# Mutating a minibinder against a lytic transglycosylase

The target is a lytic transglycosylase from Planctomycetaceae, or possibly one domain of it.

Target sequence: MKLIYGSRWFRAKHRMTEVWDEEHAMRAHLEKRPYAVLIEDGYVLRCFLEIDRDYVGVGFLDEHKREFLSYQFQEVEAGRLFLTMANYRKFEGEGDHTIEGTTYYFRMDGGLTIETEDFSTAVVSTKKTQVNVDGNWEGYPEFGNYNSITRVNR

Starting binder: MSKKEKYIDYYNRNSGSALISIVPEDESILEDEKFKEMLKDVIKEIKESGKLTRQVFKEYLVKYGFDVLKFKLNYVKITPEELINEFKKIINN

Predicted complex (target, then binder):
């Protein structure tokens, strides 16, 4: 896999706002300054990360560079991230036309709220339940090592 | 929903117009300095992308440590410029 670093991910253009070399990105990481990472697998974009101090966001990209899944992590203890939100989106056609979105809101005590939106009707349905959240914990990534937080299956 | 209503709704969510009305449970959040700083970043997002979706706004809420479930986020018919102006009113309050 190939890593590309930058200042910020530009959602509308599917590229970095400014591409950085590895040394620049490493300094940003160590100094807790915001930066972004694009991960490519062969000729295909896999995901991007937005790393900003105690926040880590991950956006997974489909073959049309659309975010079909995203994770939002918060550093809730020193060196430990908790996955607080995950969003799944279904698209119509090849454009950026969302037809359904499902959002999972996780609490550290196991509370889970699930919101599903049908974009054709604008109806939102909500379900609340309990779940084992042991798998929501991750170590804060070392620079250049993002494998664990970029797992699609959790 | 009729075919016409579906098309209009679909167009608004995906046309690049800003599509959010934000109703916090606690109106005092509108004076919170961290929330105002978040809105400054959201304005940058709107200027770059030409739109703001509920999902993107929820991501900003998480980034700044806010509880997403304490906000009601509704789609509205508003231009990006109009939405930016509403956020500026909050920032300058």
């Amino acid at each position: 896999m190939k890593l590309i670093y930058g200042s910020r991910w530009f959602r509308a253009k599917h590229r970095m706002t400014e591409v950085w070399d590895e040394e620049h990105a490493m300094r940003a990481h160590l100094e807790k300054r915001p930066y972004a990472v694009l991960i490519e697998d062969g000729y295909v974009l896999r995901c991007f990360l937005e790393i900003d101090r105690d926040y880590v966001g991950v956006g997974f990209l489909d073959e049309h560079k659309r975010e079909f899944l995203s994770y939002q992590f918060q550093e809730v203890e020193a060196g430990r991230l908790f996955l607080t939100m995950a969003n799944y989106r279904k698209f119509e056609g090849e454009g950026d036309h969302t037809i359904e979105g499902t959002t999972y809101y996780f609490r550290m005590d196991g509370g889970l709220t699930i919101e599903t939106e049908d974009f054709s009707t604008a109806v939102v349905s909500t379900k609340k339940t309990q779940v084992n959240v042991d798998g929501n914990w991750e170590g804060y990534p070392e620079f250049g090592n993002y494998n664990s937080i970029t797992r699609v299956n959790r | 929903m009729s075919k016409k209503e579906k098309y209009i709704d679909y167009y608004n969510r995906n046309s690049g117009s800003a599509l959010i009305s934000i109703v916090p449970e606690d109106e005092s959040i509108l004076e919170d300095e961290k929330f105002k700083e978040m809105l400054k970043d959201v304005i940058k997002e709107i200027k770059e992308s030409g739109k703001l979706t509920r999902q993107v706004f929820k991501e900003y809420l998480v980034k700044y440590g806010f509880d997403v479930l304490k906000f009601k986020l509704n789609y509205v018919k508003i231009t990006p410029e109009e939405l930016i102006n509403e956020f500026k009113k909050i920032i300058n309050n």

All structures and outcomes here are computed rather than measured, with each verdict on binding drawn from how a predicted interface scores.

## 1. What does Lys63 to Tyr do in the binder's fourth helix?

Result: The variant scores far below its parent, the starting design, which is kept. Lys63 lies against target Asp52 and Tyr55 and forms a salt bridge with Asp52. With tyrosine, no reliable complex is predicted. A bulky, neutral ring may fit poorly where a flexible, positive chain sat.

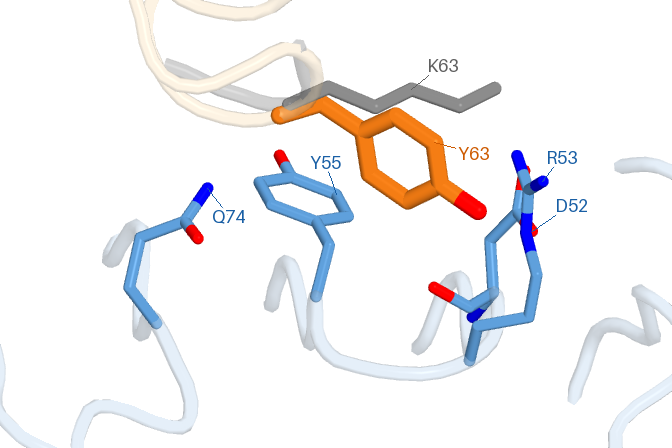
Lys63 to Tyr, overlaid on the parent's pose near target Asp52 and Tyr55, with the old side chain gray, the new one orange and target residues blue. Throughout, dashed lines are the polar contacts of just the one model drawn; only those that persist from model to model count as bonds in the text.

## 2. How does Val56 to Asp fare in the same helix?

Result: Predicted affinity is essentially unchanged, and the parent stays. Val56 has no stable target contact, and aspartate only grazes target Arg89. Binder Glu45 loses its salt bridge to target Arg11, with little net effect.

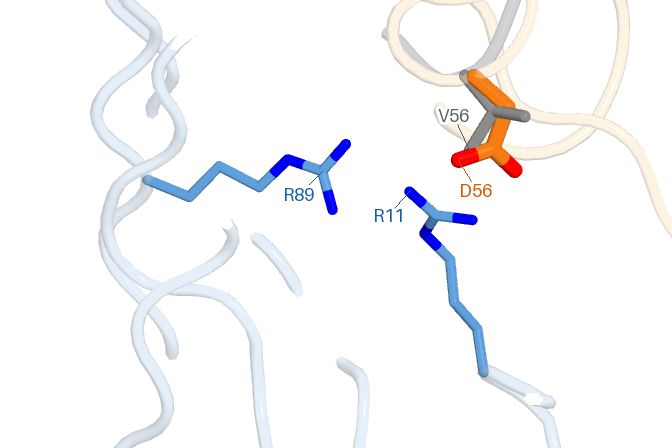
Val56 to Asp, with target Arg11 and Arg89.

## 3. What follows from Val62 to Ile, also in the fourth helix?

Result: The mutation is expected to hurt greatly and is dropped. Val62 nestles against target Tyr55, Gln72, Gln74 and Met85, with a backbone hydrogen bond to Gln74. Isoleucine adds just one carbon, yet the binder's placement becomes uncertain, suggesting a site with little spare room.

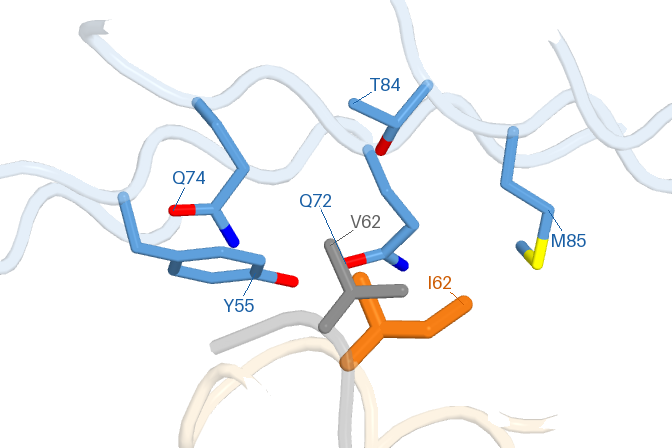
Val62 to Ile, with target Tyr55, Gln72, Gln74 and Met85.

## 4. What do Asp9 to Ile, Asn14 to Trp and Arg54 to Val do together?

Result: The combination is far inferior by the score and is discarded. In the parent, first-helix Asp9 has no lasting target contact, loop residue Asn14 rests on target His97, and fourth-helix Arg54 forms a salt bridge with target Glu117. The variant yields no dependable pose. Valine cannot make that bridge and tryptophan needs much more space, but no single mutation can be blamed.

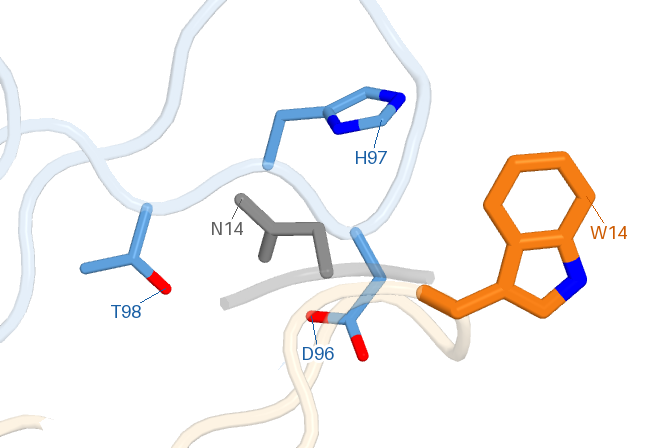
Asn14 to Trp, overlaid on the parent's pose near target Asp96, His97 and Thr98.

## 5. How does Leu69 to Glu fare in the loop after the fourth helix?

Result: Predicted affinity falls sharply, so leucine stays. Leu69 covers target Tyr105 and Thr113, whereas the glutamate variant cannot be placed with confidence. A charge is probably a poor substitute for nonpolar contact with the tyrosine ring.

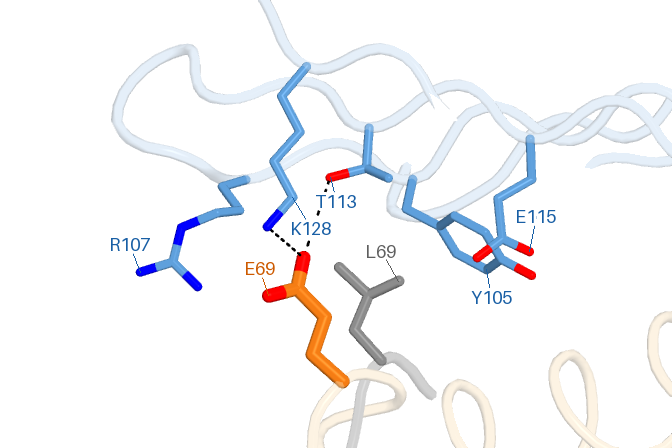
Leu69 to Glu, with target Tyr105, Arg107, Thr113 and Glu115.

## 6. What happens with Val62 to Asp?

Result: This is computed to be highly unfavorable, and the parent is retained. Valine's fit against target Tyr55, Gln72, Gln74 and Met85 gives way to an unreliable pose. Aspartate is similar in size, but shielding its charge from water is likely costly. Taken with isoleucine, this suggests that both shape and nonpolar character matter.

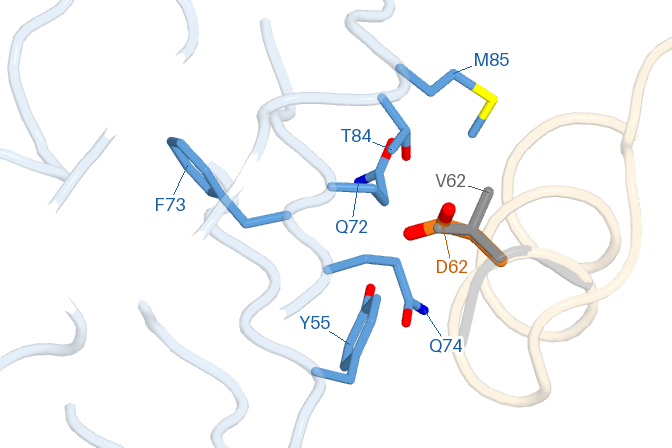
Val62 to Asp, overlaid on the parent's pose near target Tyr55, Gln72, Gln74 and Met85.

## 7. What is the effect of Arg13 to Asn in the first helix?

Result: The variant scores level with the parent and is not adopted. Arginine's long chain leans on target Phe119, while the shorter asparagine makes no consistent contact. That interaction appears dispensable.

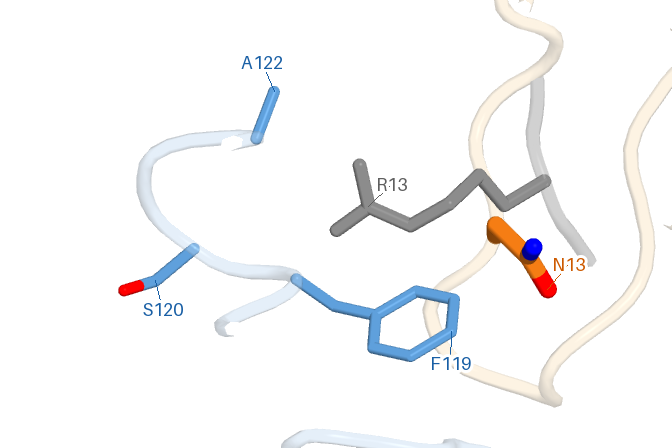
Arg13 to Asn, with target Phe119, Ser120 and Ala122.

## 8. What comes of combining Glu25 to Lys, Gln55 to Phe and Asp67 to Glu?

Result: Together they are computed to be about neutral, and none is kept. Binder loop position 25 makes no steady contact either way. In the fourth helix, Gln55 touches target Asn87, while phenylalanine also reaches Arg89, Gly101 and Phe119. Loop residue Asp67 has a salt bridge to target Arg107 that the longer glutamate loses.

The pose shifts too. Binder Val56 meets target Arg11, and binder Lys58 gains a hydrogen bond to target Thr103 while ceasing to lie against Tyr105. Gains and losses may cancel.

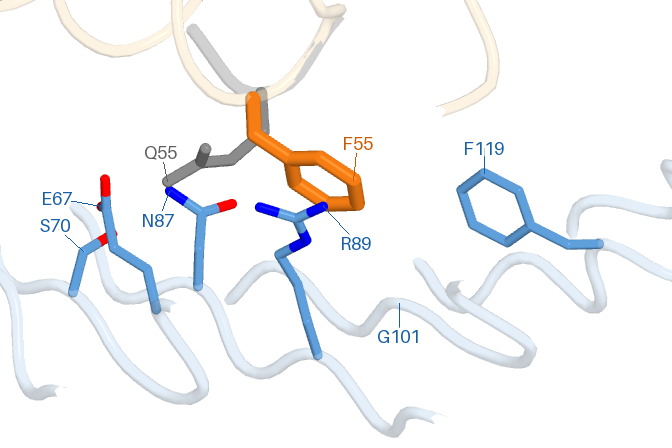
Gln55 to Phe, with target Asn87, Arg89, Gly101 and Phe119.

## 9. How do Thr53 to Asp, Gln55 to Leu and Glu59 to Leu fare together?

Result: The variant scores above the parent and replaces it. Just before the fourth helix, Thr53 has no stable contact, but aspartate forms a salt bridge with target Arg89 and touches Phe119. Leu55 trades glutamine's contact with target Asn87 for Arg89 and Phe119. Leu59 still touches target Gln72 but gives up glutamate's salt bridge to Arg11, hydrogen bond to Ser70 and closeness to the like-charged Glu67.

Elsewhere, binder Lys58 gains a hydrogen bond to target Thr103, binder Tyr75 meets target Ala122, and binder Lys63 loses its bridge to target Asp52. Charge pairing and nonpolar contact around Arg89 and Phe119 could explain the gain, though this variant cannot separate the mutations.

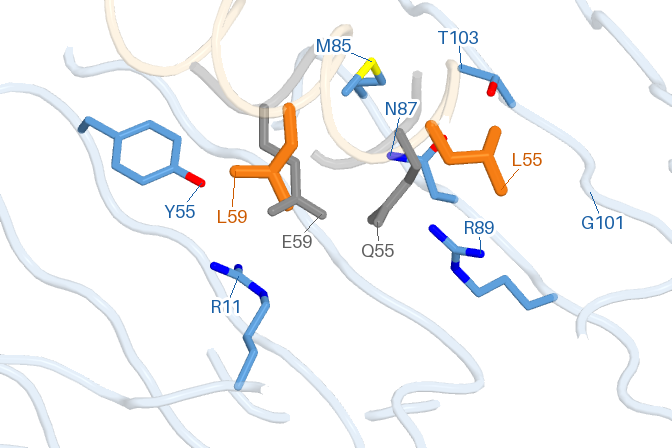
Glu59 to Leu and Gln55 to Leu, with target Arg11, Met85, Asn87 and Arg89.

## 10. What does Leu59 to Glu do in this parent?

Result: Predicted affinity rises, and the variant becomes the parent, retaining Asp53 and Leu55. Leucine touches only target Gln72. Glutamate keeps that contact, restores the Arg11 salt bridge, hydrogen-bonds to Ser70 and Asn87, and lies against Met85. These interactions apparently outweigh repulsion from target Glu67. Binder Leu55 also gains contacts with target Asn87 and Gly101, including a backbone hydrogen bond to Asn87.

The previous gain therefore seems to have come from Asp53, Leu55 or both, in spite of Leu59.

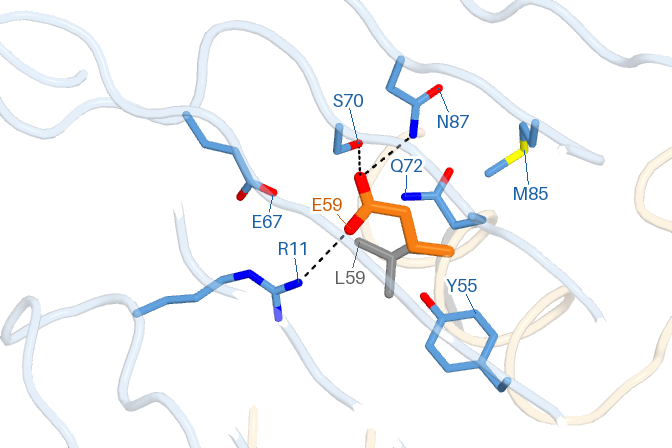
Leu59 to Glu, with target Arg11, Glu67, Ser70, Gln72 and Asn87.

## 11. What about Lys51 to Asn, in the loop before the fourth helix?

Result: Little changes by the score, and lysine stays. Lys51 forms a salt bridge with target Asp96, while asparagine has no lasting contact. Bridges between loops may contribute little when water competes for both charges.

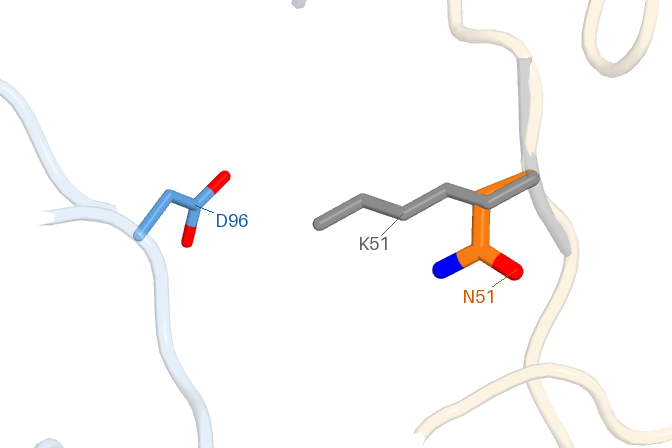
Lys51 to Asn, with target Asp96.

## 12. How does Leu69 to Lys compare?

Result: The variant scores far below the parent and is set aside. Leucine rests on target Tyr105 and Thr113, but lysine leaves the complex without a trustworthy pose. Given the glutamate result, neither charge seems to suit this spot.

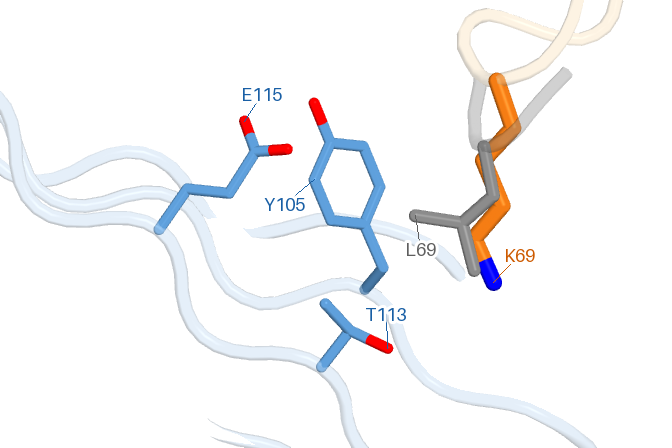
Leu69 to Lys, with target Tyr105, Thr113 and Glu115.

## 13. What is the outcome of Leu69 to Thr?

Result: A large drop in affinity is predicted, so the parent stands. Threonine holds neither of leucine's contacts with target Tyr105 and Thr113, probably because it is too short. Binder Lys58 also stops resting on target Thr103. A new hydrogen bond from binder Arg54 to the backbone of target Ala122 does not compensate.

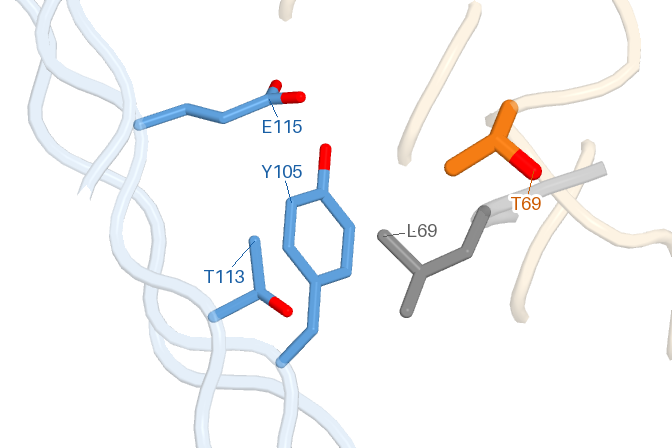
Leu69 to Thr, with target Tyr105, Thr113 and Glu115.

## 14. What does Leu69 to Gln do?

Result: The mutation is expected neither to help nor to hurt appreciably, and leucine is kept. Glutamine preserves the contact with target Tyr105 but loses Thr113, and binder Glu59 loses touch with target Met85. Across the variants at position 69, the apparent need is an uncharged side chain long enough to reach Tyr105.

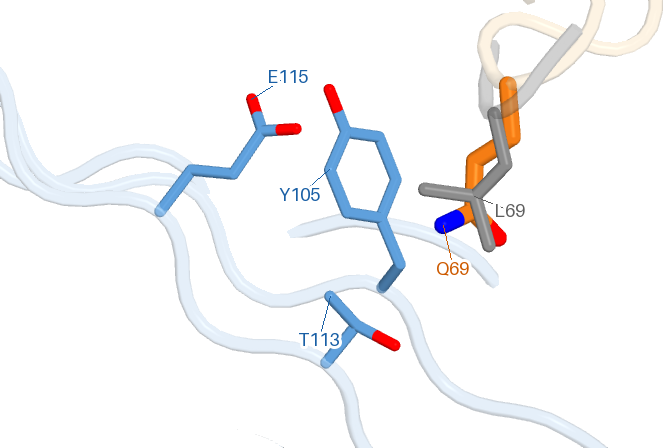
Leu69 to Gln, with target Tyr105, Thr113 and Glu115.

## 15. How does Ile22 to Pro fare in the binder's first strand?

Result: The variant is superior by the score and is carried forward. Neither residue makes steady contact with the target. Elsewhere, target Tyr105 gains a hydrogen bond with binder Asp67 and loses its hydrogen bond and packing with binder Lys58. Proline restricts the backbone and might act indirectly, but the contacts do not explain the gain.

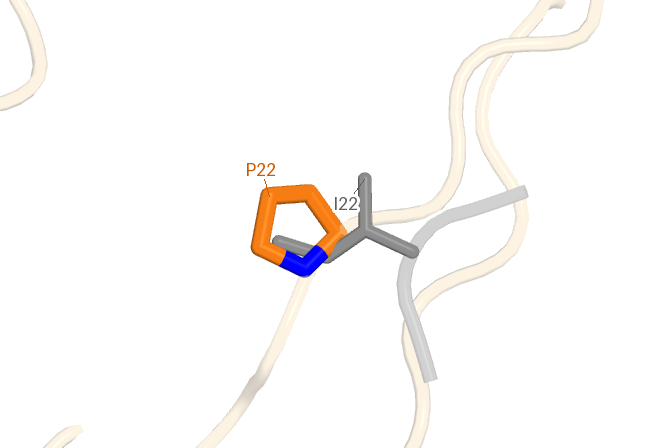
Ile22 to Pro, with no target residue close enough to be drawn.

## What does this target want from a binder?

The best design carries Ile22 to Pro, Thr53 to Asp and Gln55 to Leu. It scores far above the start, and its interface is predicted with confidence.

Final binder: MSKKEKYIDYYNRNSGSALISPVPEDESILEDEKFKEMLKDVIKEIKESGKLDRLVFKEYLVKYGFDVLKFKLNYVKITPEELINEFKKIINN

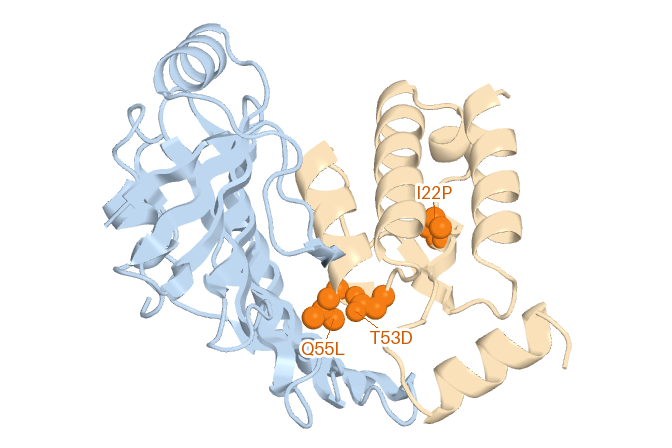
The final complex, with the target pale blue, the binder pale orange and side chains that differ from the start as orange spheres.

The predictions favor an interface carried by the binder's fourth helix and flanking loops, laid against the target's strands. Binder position 62 calls for small, nonpolar valine beside target Gln72, Gln74 and Met85. Position 69 needs an uncharged chain that reaches target Tyr105, such as leucine or glutamine. Position 59 prefers glutamate to leucine, pairing with target Arg11, Ser70 and Asn87.

Binder Asp53 and Leu55 are favored as a pair around target Arg89 and Phe119, and Pro22 is favored for unclear reasons. Lysine suits position 63, although the design improves even as its salt bridge disappears. Binder Arg54 and Lys58 complement target Glu117 and Glu115, but neither is tested alone.

Binder positions 13, 51 and 56 tolerate the substitutions tried. The predictions argue against extra bulk or negative charge at 62, tyrosine at 63, and a charged or short side chain at 69.